The starting design is a nanobody modelled against the strands of the bacterial chaperone NapD, which it touches with all three CDR loops and some framework.

Target sequence: MNISSIVVKTRPEHLDAVKASLAGVDLCDLHFSDELGRIVVTVEGTDDADETAKLKIIQALPHVIGADFSYTYSGDEQE

Starting nanobody: QVQLQESGGGLVQAGGSLRLSCAASGSSGKILMTDWDRQAPGKQRELVATIYSRGGTYYADSVKGRFTISRDNAKNTVYLQMNSLKPEDTAVYYCNALVVTRRREYYSYWGQGTQVTVSS

Backbone model:
């Protein structure tokens, strides 16, 4: 199983609606949102193709301006 | 803590070009996305362009085809190349970075802004 971070951008007035839609995405957890309409989620997938399919689902949600995979700290990174 | 410093603004005639820079410095953390916003006097701040950490981009309709956002990872700097400038592009331009720390904490940092003035 892979876990990847996705940053999601929406307009501020649609933030709550997009957060609600993201809550319906399977194996997708919200970790951050702000008043600028930025949201960070993680998605869990079986392989790269599965995670790419989930990214495409998120990109197609109503009011999403864009979404892309983002940096995720690995377990190897130390202080 | 991340500090953002914009530069590259100025006065330019309509049809001209400017390149804005948003240089990031400071302590640990990774930038997940960087926005360029602008605010003209008496107007609300509006999103101009976004670059995501993996290289995806977004542009507002008003600037598509004229503005290009890019990043130089070696310099920790995001650029906004502004071509075919119009008087309505006159505004203070701000960069904002969303940062994640090793503790999985998320912070938003604004630059102080750089003035762009386009004369007719």
């Amino acid at each position: 199983m892979n876990i990847s971070s996705i940053v999601v951008k929406t307009r501020p007035e649609h933030l709550d609606a997009v957060k609600a839609s993201l809550a319906g995405v399977d194996l997708c957890d919200l970790h951050f949102s702000d008043e600028l309409g930025r949201i960070v989620v993680t998605v869990e997938g079986t392989d790269d193709a599965d995670e790419t399919a989930k990214l495409k689902i998120i990109q197609a949600l109503p009011h999403v301006i864009g979404a892309d995979f983002s940096y995720t700290y690995s377990g190897d990174e130390q202080e | 803590q991340v500090q953002l410093q914009e530069s590259g603004g100025g006065l330019v005639q309509a049809g001209g070009s400017l390149r804005l820079s948003c240089a990031a410095s400071g302590s640990s953390g990774k930038i997940l996305m960087t926005d360029w916003d602008r605010q003209a006097p008496g107007k609300q701040r509006e999103l101009v362009a976004t670059i995501y950490s993996r290289g995806g981009t977004y542009y507002a309709d008003s600037v598509k085809g004229r503005f290009t956002i890019s990043r130089d990872n070696a310099k920790n700097t995001v650029y906004l190349q502004m071509n075919s400038l119009k008087p309505e592009d006159t505004a203070v331009y701000y960069c904002n970075a969303l940062v994640v720390t090793r503790r999985r904490e998320y912070y938003s940092y604004w630059g102080q802004g750089t003035q762009v003035t386009v004369s007719s």

Numbering runs sequentially along each chain, and residues are the nanobody's unless marked as the target's. In CDR1, Asp35 forms salt bridges with target Lys9 and Arg38. CDR2 lies along target Ile65, Asp68 and Phe69, while CDR3 reaches from target His31 and Phe32 to Tyr73. All structures and binding effects here are computed, not measured, and may be mistaken. Each variant is compared with the reference, the best design so far.

The first variant combines K30S, D35K, Y52F and L98Y. Besides Asp35's salt bridges, this involves Lys30 on target Tyr71 and Tyr73, Tyr52 on target Val7 and Asp68, and Leu98 on target Phe32 and Arg38. The predicted effect is strongly negative, and no reliable pose emerges. Placing lysine opposite two positive side chains is a plausible cause.

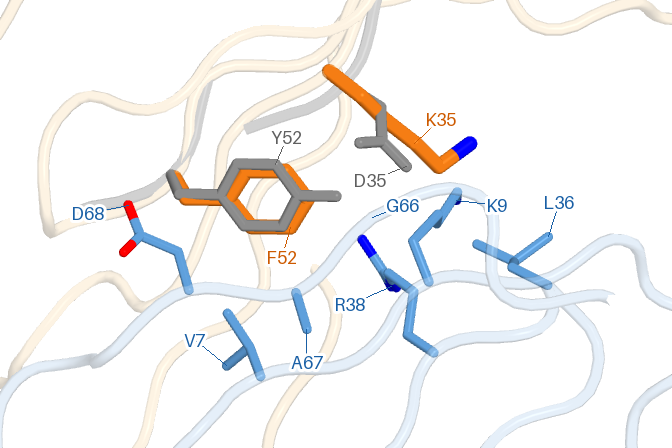
Y52F and D35K, overlaid on the earlier pose near target Val7, Lys9, Arg38 and Asp68, with old side chains gray, new ones orange and target residues blue. Dashes in these pictures mark polar contacts in a single prediction; the discussion ignores those that don't recur across predictions.

G55R and Y58A change a glycine that grazes target Asp68 and a tyrosine resting on target Ile65. Predicted binding is weaker. Arg55 gains no real contact and Ala58 hardly reaches the isoleucine, so lost nonpolar packing may be responsible.

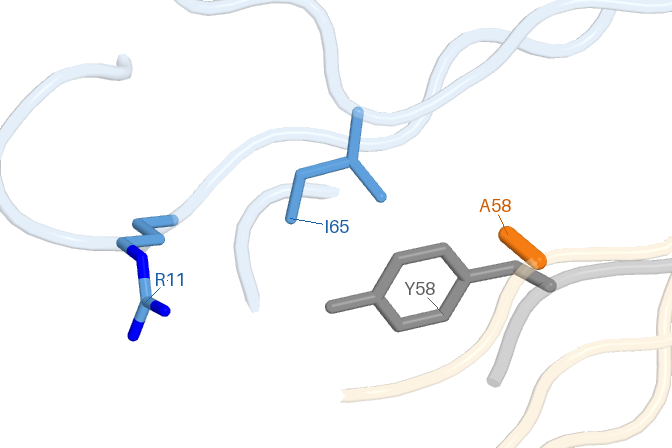
Y58A beside target Arg11 and Ile65.

Next come S53H, G55S, Y58D and Y106L. Ser53 skims target Phe69 to Tyr71, Gly55 and Tyr58 sit as before, and Tyr106 covers target His31, Phe32 and Val40. The set is computed to be highly unfavorable. His53 gains packing, but Leu106 misses target His31 and Asp58 puts a charge against target Ile65, either of which could be costly.

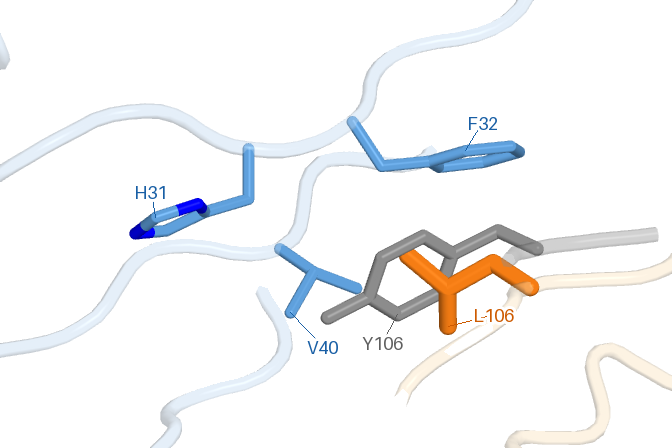
Y106L with target His31, Phe32 and Val40.

L32I, T101I, Y106H and S108N involve Leu32 on target Val7 and Tyr71, Thr101 just brushing target Tyr73, the Tyr106 patch, and Ser108's hydrogen bond to target Arg38. Together they are predicted to diminish binding. Asn108 adds a bond to target Asp34, but His106 loses target His31 and several residues leave target Tyr73, which may outweigh the gain.

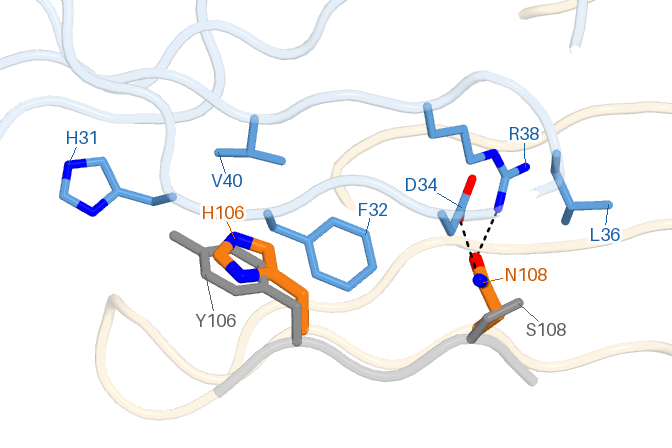
Y106H and S108N near target His31, Phe32, Asp34 and Arg38.

Another variant carries G29S, K30L, G55D and Y58L. The glycines lightly touch target Tyr73 and Asp68, Lys30 lies on target Tyr71 and Tyr73, and Tyr58 on target Ile65. The predicted effect is roughly neutral, and the reference stays. Both leucines retain and extend the old packing, suggesting that these sites accept other sizable side chains.

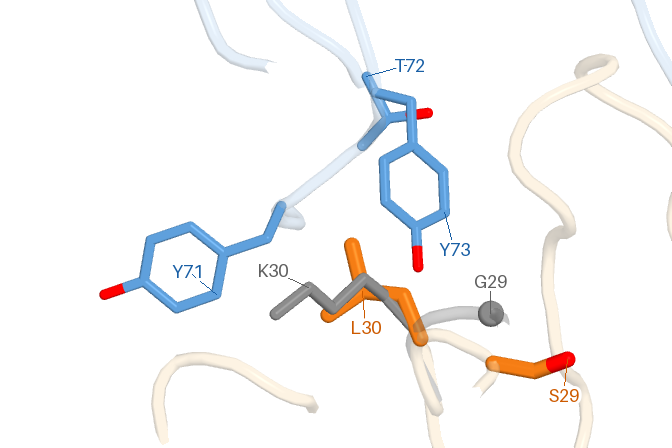
K30L and G29S beside target Tyr71, Thr72 and Tyr73.

Y52D alone replaces the ring lying on target Val7 and Asp68. Predicted binding is stronger, and this variant becomes the reference. The contacts do not readily explain why: Asp52 leaves the valine and sits near the like charge of target Asp68, although Tyr58 and Asn96 gain some packing.

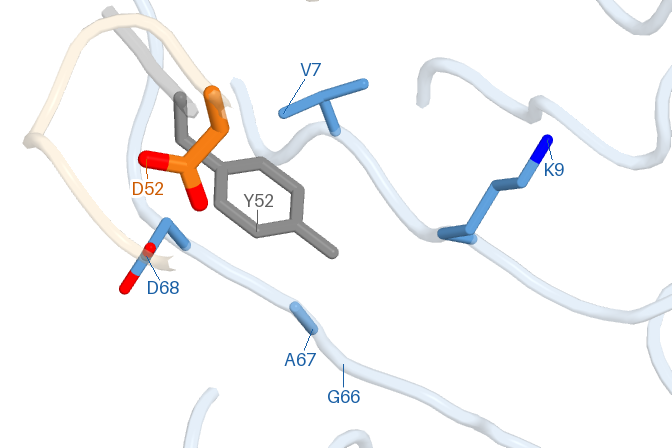
Y52D near target Val7, Lys9 and Asp68.

K30R, D52Y, S53G and R54L follow. Lys30 contacts target Tyr71 and Tyr73, Asp52 adjoins target Asp68, Ser53 skims the same strand, and Arg54 rests on target Asp68 and Phe69. The predicted effect is positive, and all four are carried forward, restoring Tyr52. Arg30 hydrogen-bonds to target Tyr71. Leu54 packs along target Phe69 to Tyr71 and pairs backbone to backbone with that phenylalanine, while Leu32's backbone bonds to target Ser70. A closer fit to this strand may explain the gain, though no single replacement can be credited.

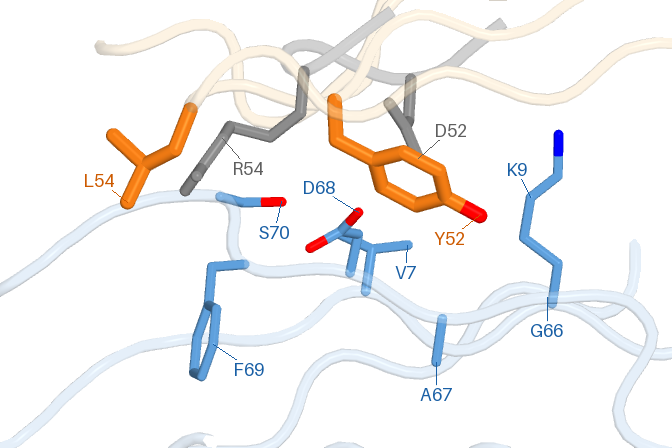
D52Y and R54L along target Val7 and Gly66 to Ser70.

Y52R and G56S alter the tyrosine on target Val7, Ala67 and Asp68 and a glycine barely reaching that aspartate. Predicted binding is much weaker. Ser56 hydrogen-bonds to target Asp68, but Leu32 loses its hold on target Val40 and Ser70, hinting that the fit is disturbed beyond CDR2.

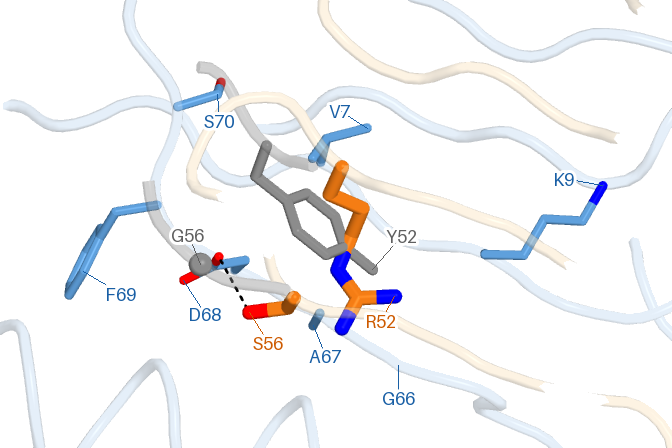
Y52R and G56S near target Val7 and Gly66 to Ser70.

L32N changes only the leucine that packs against target Val40 and Ser70 and bonds to the serine through its backbone. It is predicted to diminish binding sharply. Asn32 keeps just the serine packing, and hydrogen bonds from Thr50, Leu54 and Asn96 also vanish. A polar amide probably suits this partly nonpolar site poorly.

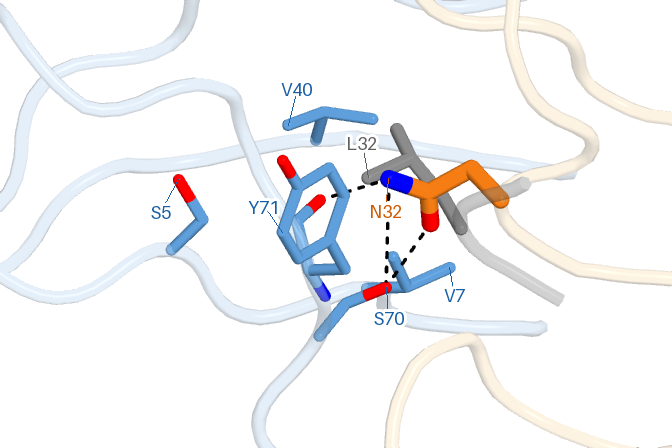
L32N among target Val7, Val40 and Ser70.

L32F and L98P replace that same leucine and the one on target Val7 and Phe32. The pair is computed to be very unfavorable, and the model finds no dependable placement. The ring may crowd its site, or proline may distort CDR3.

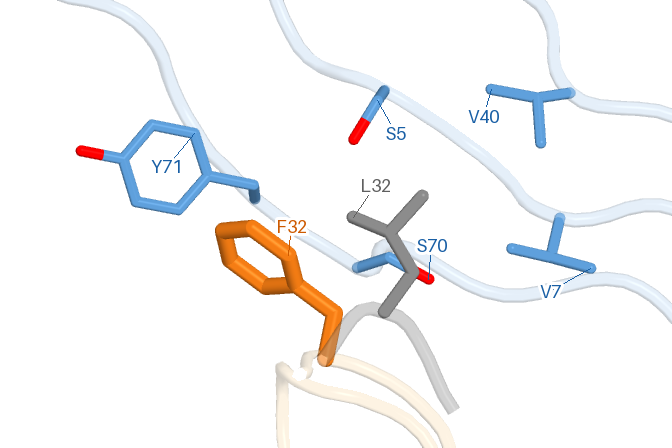
L32F, overlaid on the earlier pose, near target Val7, Val40 and Ser70.

Y52F, L54I, N96S and R104H span two loops. Tyr52 and Leu54 line the target strand around Asp68 and Phe69, Asn96 bonds to target Arg38, and Arg104 touches target Tyr73 and bonds to the target's Gln78 backbone. The predicted effect is heavily negative. Phe52 still packs and Ser96 keeps its bond, but Ile54 and His104 lose their bonds to the target backbone, a possible cause.

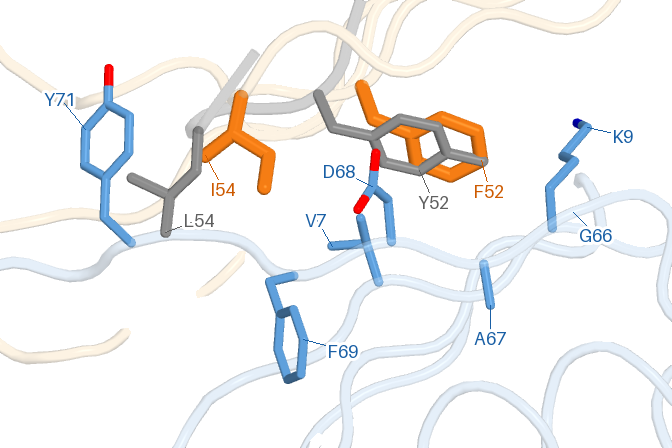
Y52F and L54I near target Val7, Asp68, Phe69 and Tyr71.

R30Q and M33E exchange the arginine bonded to target Tyr71 and the methionine lying against target Val7, Lys9 and Arg38. The pair is predicted to boost binding and enters the reference. Gln30 keeps only packing on the tyrosine, while Glu33 still touches the valine and forms salt bridges with both basic residues. Charge pairing is the likely reason, although the replacements are not tested separately.

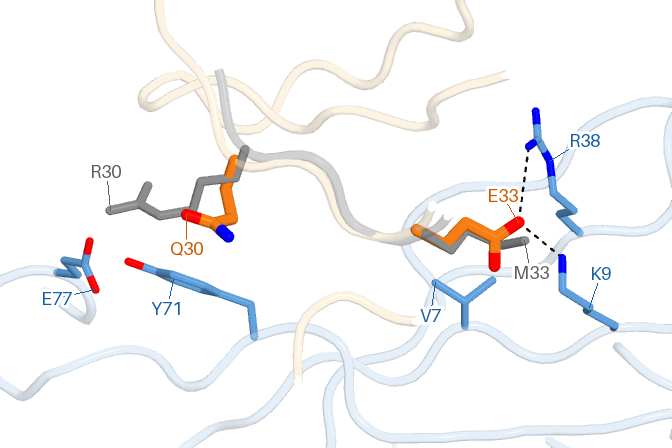
M33E and R30Q with target Val7, Lys9, Arg38 and Tyr71.

D35P and Y106M address the other acid paired with target Lys9 and Arg38, and the ring over target His31, Phe32 and Val40. Predicted binding is far weaker. Pro35 cannot form salt bridges and Met106 misses the histidine, and both losses may contribute.

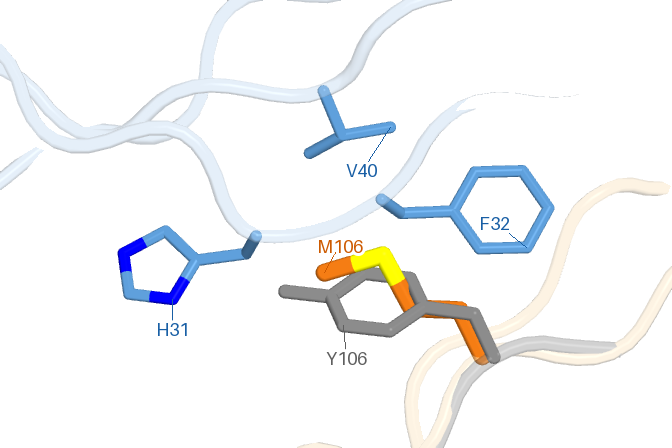
Y106M with target His31, Phe32 and Val40.

L32T returns to the leucine on target Val40 and Ser70. The replacement is computed to be strongly unfavorable. Thr32 scarcely meets the target and the backbone bond disappears. As with asparagine, the site seems to miss leucine's nonpolar reach.

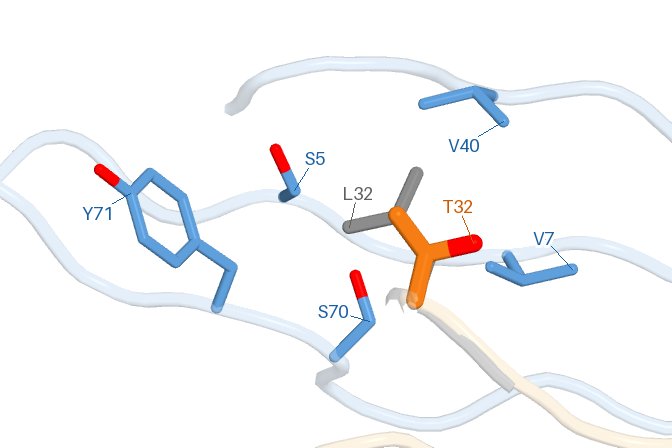
L32T among target Val7, Val40 and Ser70.

E33L, Y52R, G53E and Y106W involve Glu33's salt bridges, Tyr52 on target Val7, Lys9, Ala67 and Asp68, Gly53 skirting target Phe69 and Ser70, and the Tyr106 patch. The predicted effect is large and negative. Trp106 preserves the patch, and Arg52 and Glu53 bond to the target backbone. Leu33, however, gives up the salt bridges, which the new bonds may not make up for.

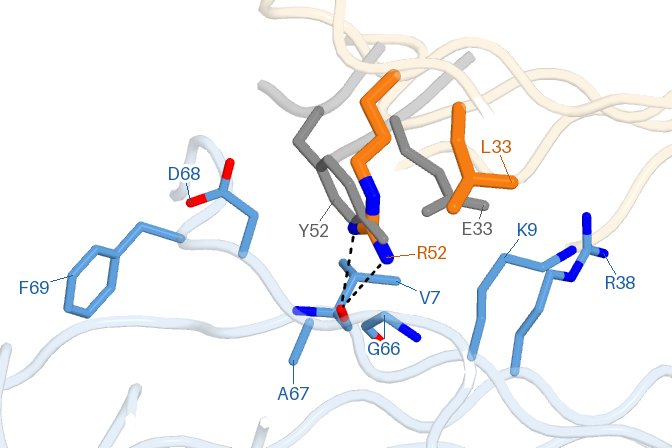
Y52R and E33L near target Val7, Lys9, Arg38 and Asp68.

G53S, L54Y, R104I and Y106F change Gly53 and Leu54 along target Phe69 and Ser70, Arg104, now bonded to the target's Glu77 backbone, and Tyr106 on its patch. They are predicted to diminish binding greatly. Ser53 gains hydrogen bonds, but Tyr54 and Ile104 lose theirs to the target backbone and Phe106 misses target His31. The damage may be shared.

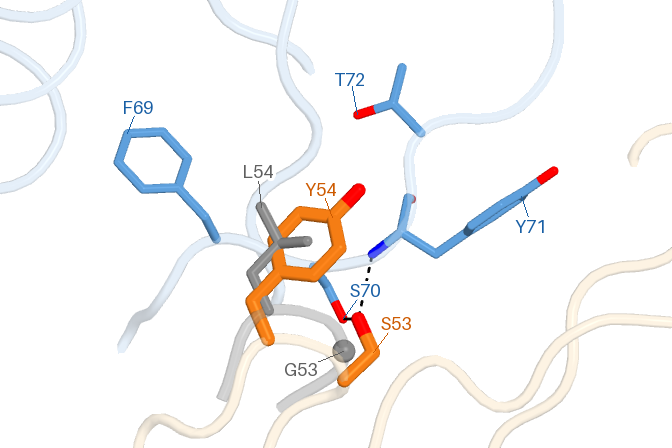
L54Y and G53S along target Phe69 to Thr72.

I31T, Y52L, G56A and Y58L alter Ile31 and Gly56, which graze target Ser70 and Asp68 respectively, Tyr52 at its usual site, and Tyr58 on target Ile65. Predicted binding is weaker. Ala56 and Leu58 add contacts, but Leu52 no longer reaches target Lys9 or Asp68. Leu32 also loses its packing on target Val40 and Ser70, perhaps the greater cost.

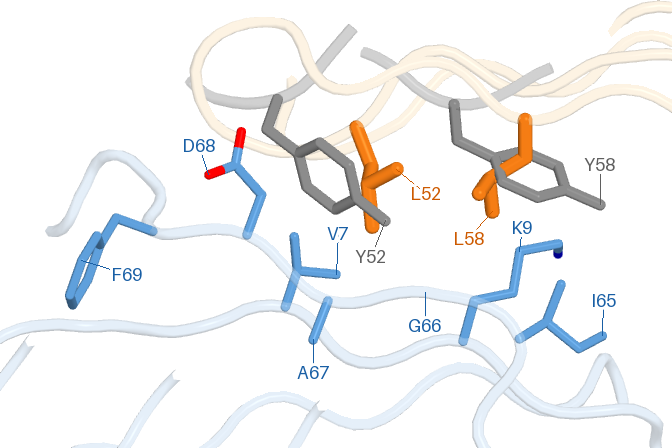
Y52L and Y58L near target Val7, Lys9 and Ile65 to Phe69.

The best design overall is the reference established by R30Q and M33E. It differs from the start by K30Q, M33E, S53G and R54L, with much stronger predicted binding and a confidently modelled interface.

Final nanobody: QVQLQESGGGLVQAGGSLRLSCAASGSSGQILETDWDRQAPGKQRELVATIYGLGGTYYADSVKGRFTISRDNAKNTVYLQMNSLKPEDTAVYYCNALVVTRRREYYSYWGQGTQVTVSS

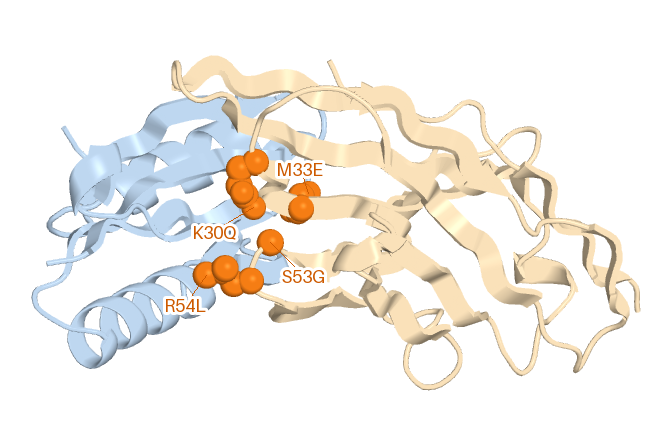
The final complex, with the target pale blue, the nanobody pale orange and side chains that differ from the start as orange spheres.

For this face of NapD, the predictions favor acids at positions 33 and 35 opposite target Lys9 and Arg38, with Asn96 and Ser108 also bonding to that arginine. They favor leucine at 32 against target Val40 and Ser70, and Gly53 with Leu54, whose backbone pairs with target Phe69. Leu98 and Tyr106 supply nonpolar and aromatic cover around target Phe32, Tyr58 covers target Ile65, and Arg104 reaches the target backbone near Glu77. Position 30 appears flexible. Tyr52 packs broadly in the final design, though aspartate does better there in the starting context.

The clearest thing to avoid is a small polar residue at 32, where single replacements isolate the effect. Evidence from combined replacements also argues against removing either acid, placing arginine at 52, putting alanine or aspartate at 58, or exchanging Leu54 or Tyr106. New hydrogen bonds elsewhere do not appear to compensate when the established packing and charge pairs are lost.